Mutations in a minibinder against a putative pseudouridine methyltransferase

The target is a putative pseudouridine methyltransferase from Gammaproteobacteria.

Target sequence: MIMRQFLIRAKGAPVDPKKFLASTGVNGHVEYLANVVQQTLLISQGHRADTQLTLVLEKSDNYSRAIEIDGASLGSLSGWQEANILEFFAEVLACGKYLKKDEMVPFIGGVNIRATSFERLVRNYSGKIAMLDPKGSDIRLEPRLEDLLFIMTDHIPMERNTRKYLQRLGARSFSLGPVILHSSQCVALVHNELDRQSN

Starting design, 83 residues: GREEGLFDLNLIASQYAKNAIAKGLSDEEAEKYIDEVWEKNKKVVLKFFAEELGGLSPEEQERVAKEIFREVLRRNIAKARAQ

Every structure and every effect on binding here is a computational prediction, not a measurement.

1. Problem: Does mutating the binder's Leu11 to Thr compromise predicted binding? Solution: Yes, severely. Leu11, in the first helix, rests against the target's Pro17, Ala90, Glu91 and Ala94, whereas the mutant cannot be placed reliably on the target. Threonine is shorter and more polar, and probably leaves this largely nonpolar patch poorly covered.

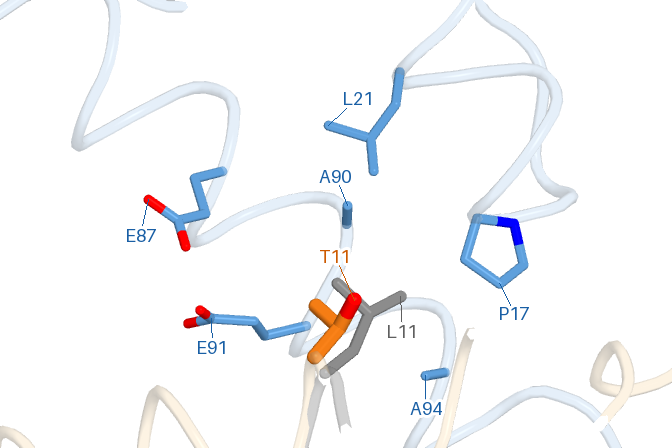
Leu11 to Thr, laid onto the earlier pose near target Pro17, Ala90, Glu91 and Ala94, with the old side chain gray, the new one orange and target residues blue. Throughout, dashed lines are the polar contacts of just the one model drawn; the text goes by what most predictions agree on, which may be fewer bonds.

2. Problem: With binder mutations Phe7 to Tyr, Val44 to Ile and Phe48 to Trp, is modelled binding tightened or loosened? Solution: Greatly loosened, by the look of it. Originally Phe7 meets the target's Lys18 and Leu21, while in the second helix Val44 grazes target Ala94, Cys95 and Tyr98, and Phe48 leans on that tyrosine. The mutant has no dependable placement. All three side chains grow, so crowding is plausible, but none can be singled out.

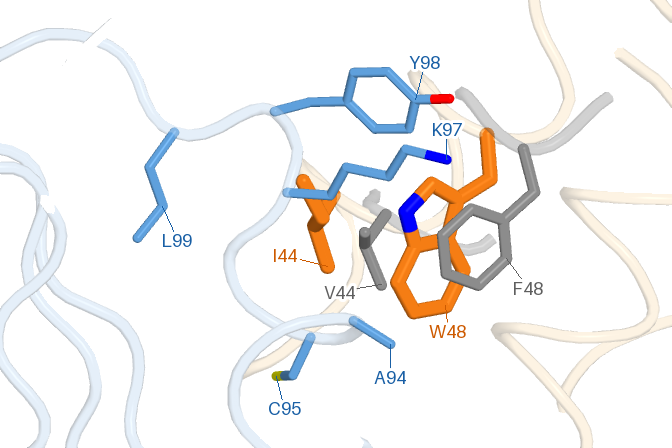
Phe48 to Trp and Val44 to Ile, with target Ala94, Cys95 and Tyr98.

3. Problem: Do Asp8 to Gly, Leu11 to Ala and Tyr16 to Leu reduce the binder's predicted affinity? Solution: Yes, sharply, and its position becomes uncertain. Glycine cannot keep Asp8's salt bridge to target Lys97, and alanine offers less nonpolar surface than Leu11. Leucine lacks the ring and hydroxyl of Tyr16, which contacts target Phe107 and hydrogen-bonds to its backbone. Any of these losses could contribute.

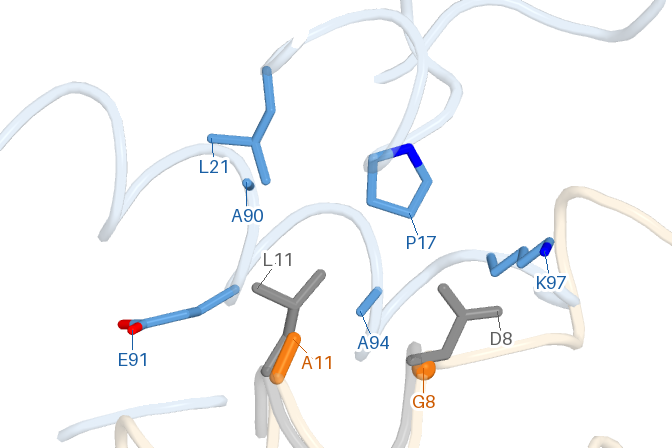
Leu11 to Ala and Asp8 to Gly, laid onto the earlier pose near target Pro17, Ala94 and Lys97.

4. Problem: If the binder's Lys47 became Phe, would you expect a stronger or weaker binder? Solution: Much weaker, in the prediction. Lys47, in the second helix, lies against target Tyr98. A ring might seem a good partner for tyrosine, yet no convincing complex emerges, which suggests that this position needs a flexible or positively charged side chain.

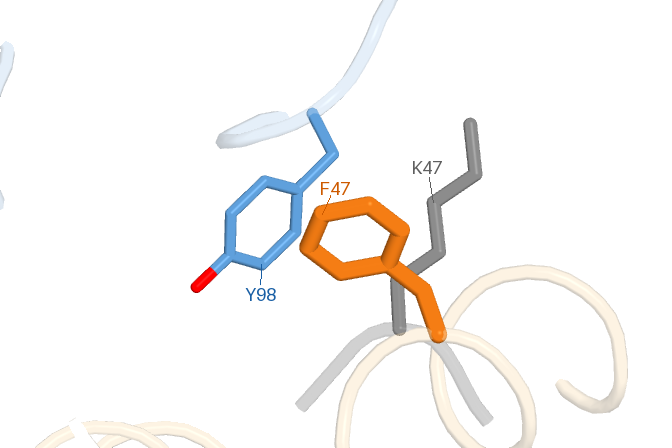
Lys47 to Phe, with target Tyr98.

5. Problem: Suppose the binder's Phe7 is changed to Gln. Is that a predicted upgrade for binding? Solution: No, a large downgrade. The ring of Phe7 sits against the target's Lys18 and Leu21, and with glutamine the binding arrangement is unresolved. A polar amide is probably a poor substitute for that broad hydrophobic face.

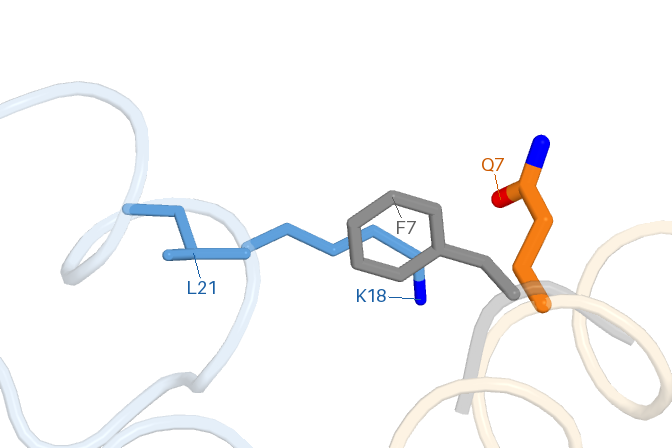
Phe7 to Gln, with target Lys18 and Leu21.

6. Problem: Do binder mutations Asp8 to Gln, Gln15 to Glu and Lys47 to Arg compromise computed binding relative to the best design so far? Solution: Yes, badly, leaving no trustworthy bound structure. Position 8 loses the charge that pairs with target Lys97. Position 15, which touches target Phe88 and Phe107, gains a negative charge near target Glu87 and Glu91. Position 47 stays positive. The two charge changes are plausible causes, but this mutant cannot separate the effects.

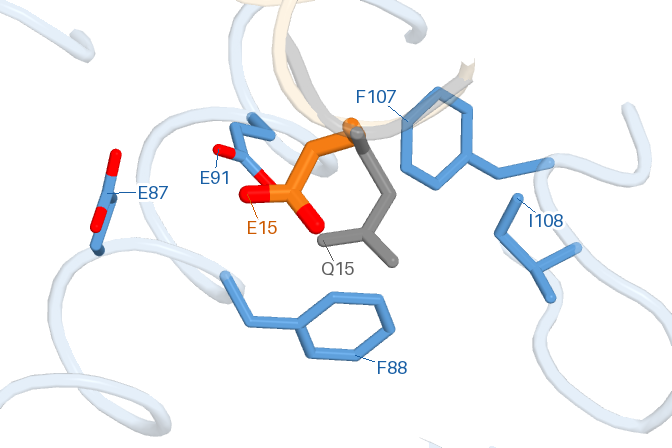
Gln15 to Glu, laid onto the earlier pose near target Glu87, Phe88, Glu91 and Phe107.

7. Problem: With the binder's Tyr16 changed to Met, is predicted binding tightened or loosened? Solution: Loosened considerably. Tyr16 lies against Phe107, in a target strand, and hydrogen-bonds to its backbone. The methionine mutant finds no reliable position, so a flexible hydrophobic chain apparently cannot stand in for the tyrosine.

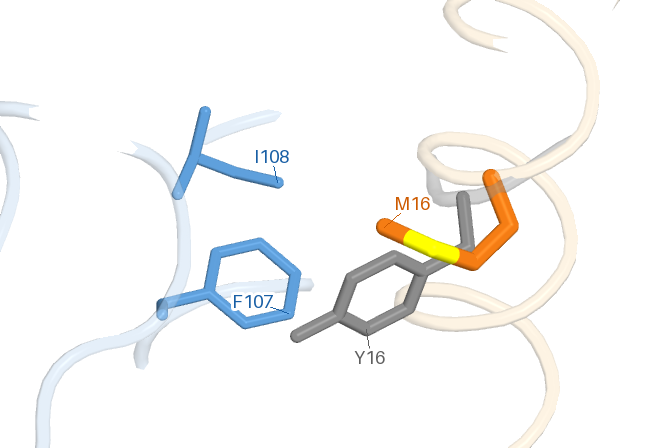
Tyr16 to Met, laid onto the earlier pose near target Phe107 and Ile108.

8. Problem: Does Lys47 to Arg, on its own, reduce the binder's predicted affinity? Solution: No, it raises it. Arginine keeps lysine's contact with target Tyr98, and adds a hydrogen bond to that residue's backbone and a salt bridge to target Glu103. Its broad guanidinium group can serve several partners, which probably outweighs losses elsewhere, including the hydrogen bond from binder Tyr16. The trouble in mutant 6 therefore likely involves its other mutations. Arg47 is carried forward in the best design so far.

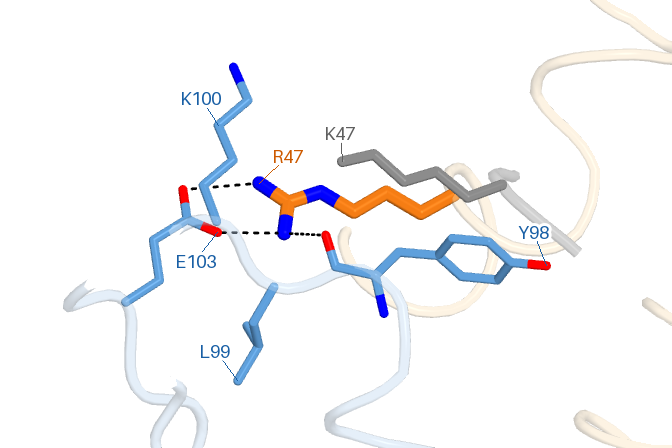
Lys47 to Arg, with target Tyr98 and Glu103.

9. Problem: If the binder's Glu4 became Arg, would you expect a stronger or weaker binder? Solution: Weaker, as modelled. Glu4, early in the first helix, forms a salt bridge with target Lys97 but also lies near the like-charged target Asp16. Arginine removes both interactions and only brushes Lys97. The salt bridge seems to be worth more than relief from the repulsion, so Glu4 stays.

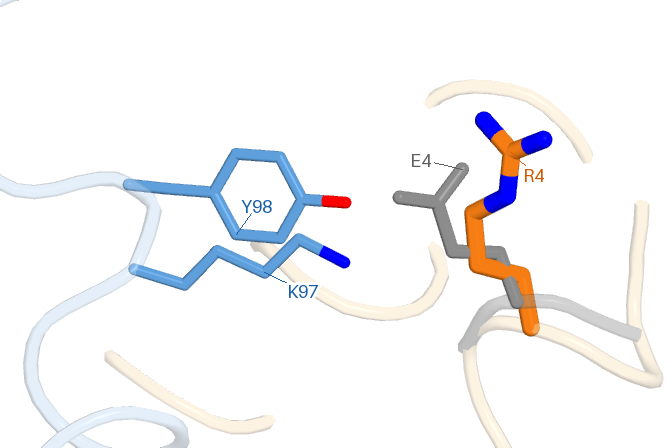
Glu4 to Arg, with target Lys97 and Tyr98.

10. Problem: Suppose the binder's Val44 is swapped for Met. Is that a computed upgrade? Solution: No, a downgrade. In the best design so far, Val44 nestles against the target's Cys95 and Val105. Methionine meets target Leu99 instead, and binder Phe48 loses touch with target Ala94. Despite new contacts elsewhere, including a hydrogen bond from binder Lys40 to the backbone of target Phe107, compact valine appears to fit better.

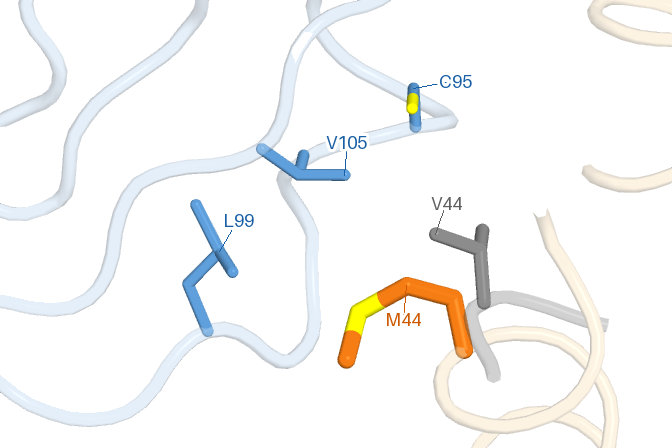
Val44 to Met, with target Cys95, Leu99 and Val105.

11. Problem: Do binder mutations Glu4 to Ala, Tyr16 to Glu and Arg47 to His compromise predicted binding? Solution: Yes, heavily, and the mutant cannot be placed with any certainty. Alanine forfeits the salt bridge to target Lys97, and glutamate puts a charge where tyrosine meets target Phe107 and Ile108. Histidine, short and mostly neutral, is unlikely to reproduce arginine's bonds to target Tyr98 and Glu103. Their separate costs are unknown.

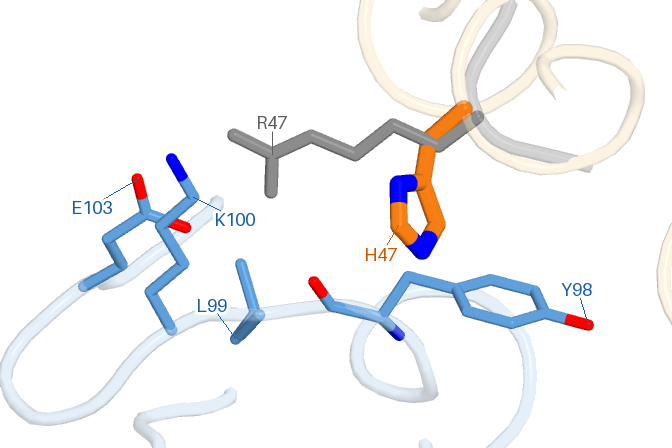
Arg47 to His, laid onto the earlier pose near target Tyr98 and Glu103.

12. Problem: With the binder's Phe7 changed to Lys, is modelled binding tightened or loosened? Solution: Much loosened, it appears. Like phenylalanine, lysine touches the target's Lys18, but it brings two positive charges together. A new salt bridge from binder Glu4 to that same target lysine does not make up the difference. Since neutral glutamine also fares poorly here, losing the ring probably matters as well as the repulsion.

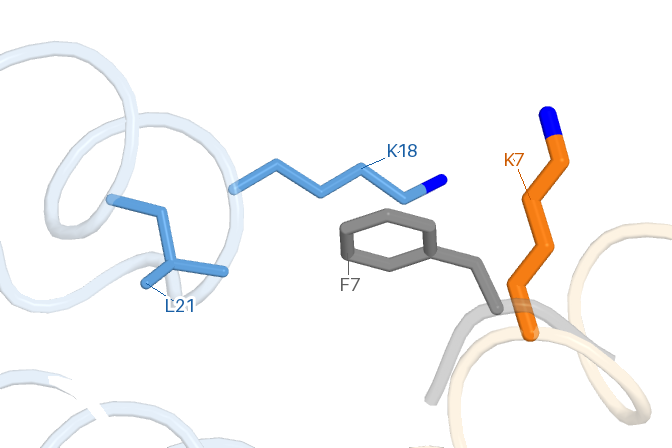
Phe7 to Lys, with target Lys18 and Leu21.

13. Problem: Does Tyr16 to Asn reduce the binder's expected affinity? Solution: Yes, drastically. In the best design so far, Tyr16 contacts target Phe107 and Ile108 without its original hydrogen bond, while the asparagine mutant yields no credible complex. Taken with the methionine result, this suggests that the large aromatic ring is what counts.

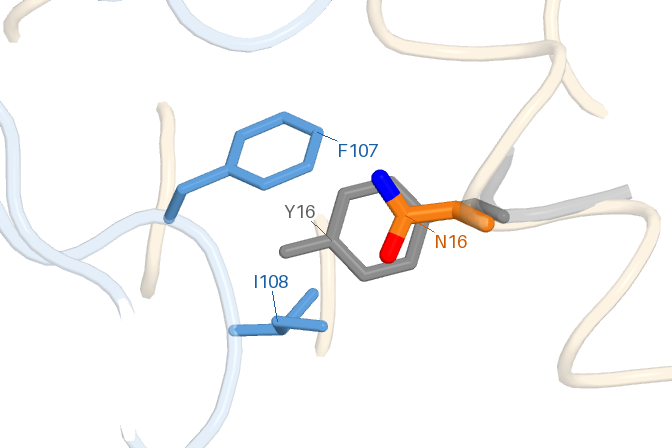
Tyr16 to Asn, with target Phe107 and Ile108.

14. Problem: If the binder's Gln15 became Arg, would you expect a stronger or weaker binder? Solution: Stronger, in the prediction. Gln15 touches the target's Phe88, Glu91, Phe107 and Ile108. Arginine retains the last three, forms a salt bridge with Glu91, and hydrogen-bonds to a target loop at Ser78 and the backbone of Leu77. Its long stem and charged tip seem to suit a site both hydrophobic and acidic, consistent with the poor showing of the mutant carrying Glu15. Arg15 joins Arg47 in the best design so far.

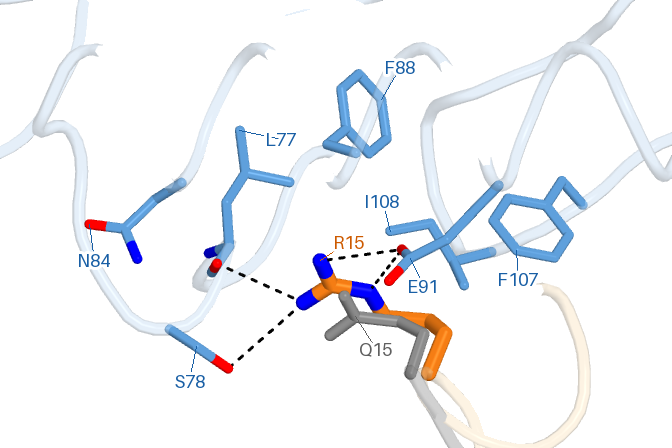
Gln15 to Arg, with target Leu77, Ser78, Glu91, Phe107 and Ile108.

15. Problem: Suppose the binder's Ile12 is replaced by Trp. Is that a predicted upgrade? Solution: No, a steep downgrade. Ile12 fits against the target's Ala94, Cys95 and Phe107, and tryptophan keeps only the last two. Binder Val44 also loses target Cys95, and binder Phe48 loses target Ala94. The bulky ring probably disturbs the hydrophobic center, and new polar contacts elsewhere do not compensate.

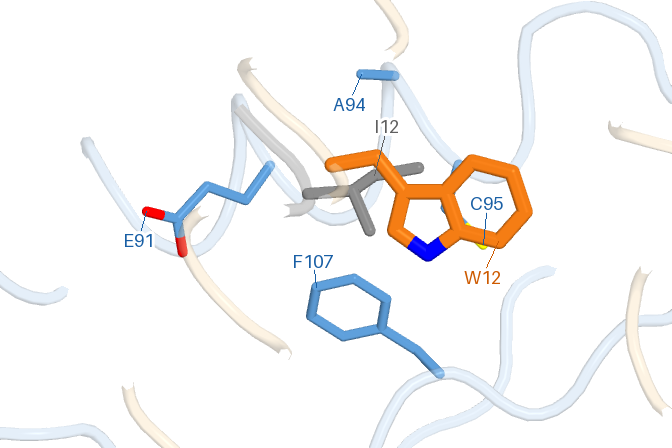
Ile12 to Trp, with target Ala94, Cys95 and Phe107.

16. Problem: Do binder mutations Phe7 to Tyr, Leu11 to Gln and Phe48 to Leu compromise computed binding? Solution: Yes, severely, with no clear bound position. Position 7 gains a hydroxyl beside target Lys18, position 11 turns polar against target Glu91 and Ala94, and position 48 loses the ring that meets target Ala94 and Tyr98. The threonine result makes Gln11 a suspect, but it is not tested alone.

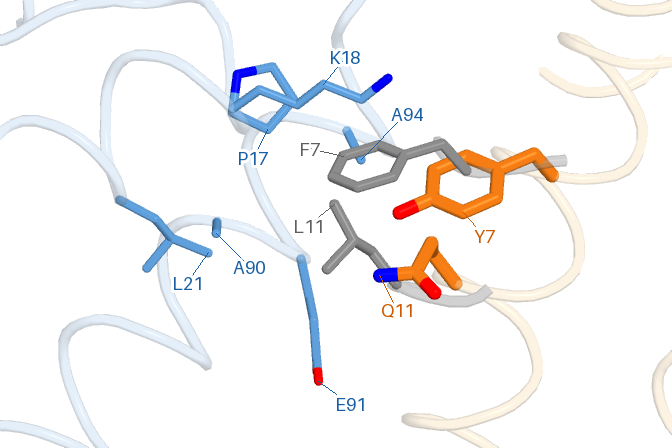
Leu11 to Gln and Phe7 to Tyr, with target Lys18, Leu21, Glu91 and Ala94.

17. Problem: With binder mutations Ala22 to Ser, Ala30 to Ile and Ala78 to Glu, is predicted binding tightened or loosened? Solution: Tightened, by the look of it. These positions, one in each helix, make no lasting contact with the target before or after, and binder Tyr16 loses the hydrogen bond it had regained alongside Arg15. The contacts do not explain the gain, and no single mutation can be credited. All three are kept.

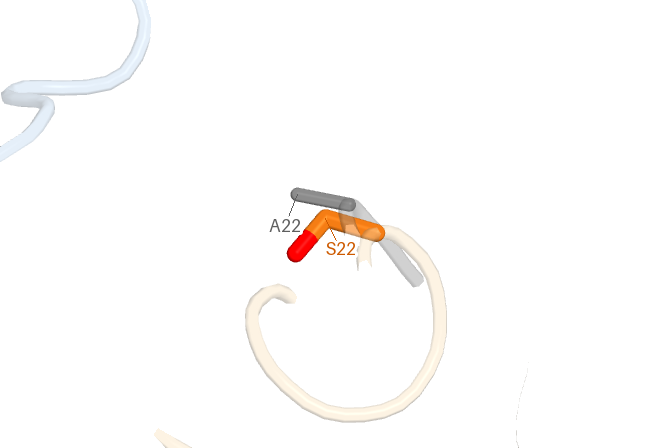
Ala22 to Ser, with no target residue close enough to be drawn.

Mutant 17 is the best design overall, combining Gln15 to Arg, Ala22 to Ser, Ala30 to Ile, Lys47 to Arg and Ala78 to Glu. Its interface is confidently modelled, and its predicted binding is far better than the starting design's.

Final sequence: GREEGLFDLNLIASRYAKNAISKGLSDEEIEKYIDEVWEKNKKVVLRFFAEELGGLSPEEQERVAKEIFREVLRRNIEKARAQ

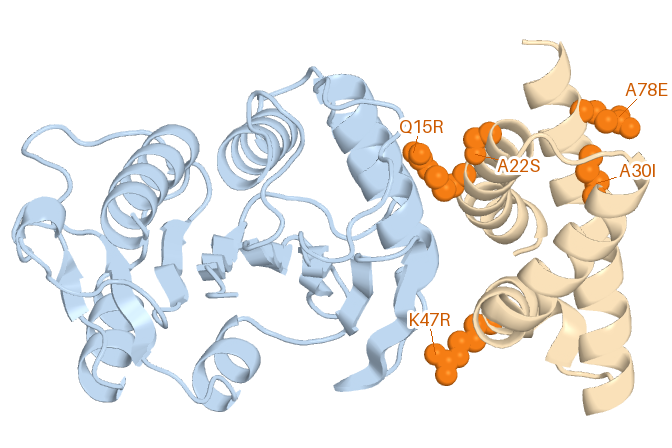
The whole final complex, with the target pale blue, the binder pale orange and side chains that differ from the start as orange spheres.

What does this target want from a binder? The predictions favor a closely fitted hydrophobic center, with binder Leu11, Ile12, Val44 and Phe48 covering the target helix around Ala94 and Cys95. They favor aromatic rings at binder position 7, against target Lys18, and position 16, against target Phe107. The hydrogen bond from binder Tyr16 comes and goes without tracking the outcome.

Around that center, they favor complementary charges. Arginine at binder position 15 pairs with target Glu91, and arginine at 47 with target Glu103, each adding hydrogen bonding to a target loop. Binder Glu4 and Asp8 pair with target Lys97, and binder Lys18 with target Glu87, although of these three only Glu4 is tested alone.

The predictions argue against a small polar residue at binder position 11, much more bulk at 12, a longer chain at 44, loss of the rings at 7 and 16, phenylalanine at 47, and a positive charge facing the target's Lys18 or Lys97.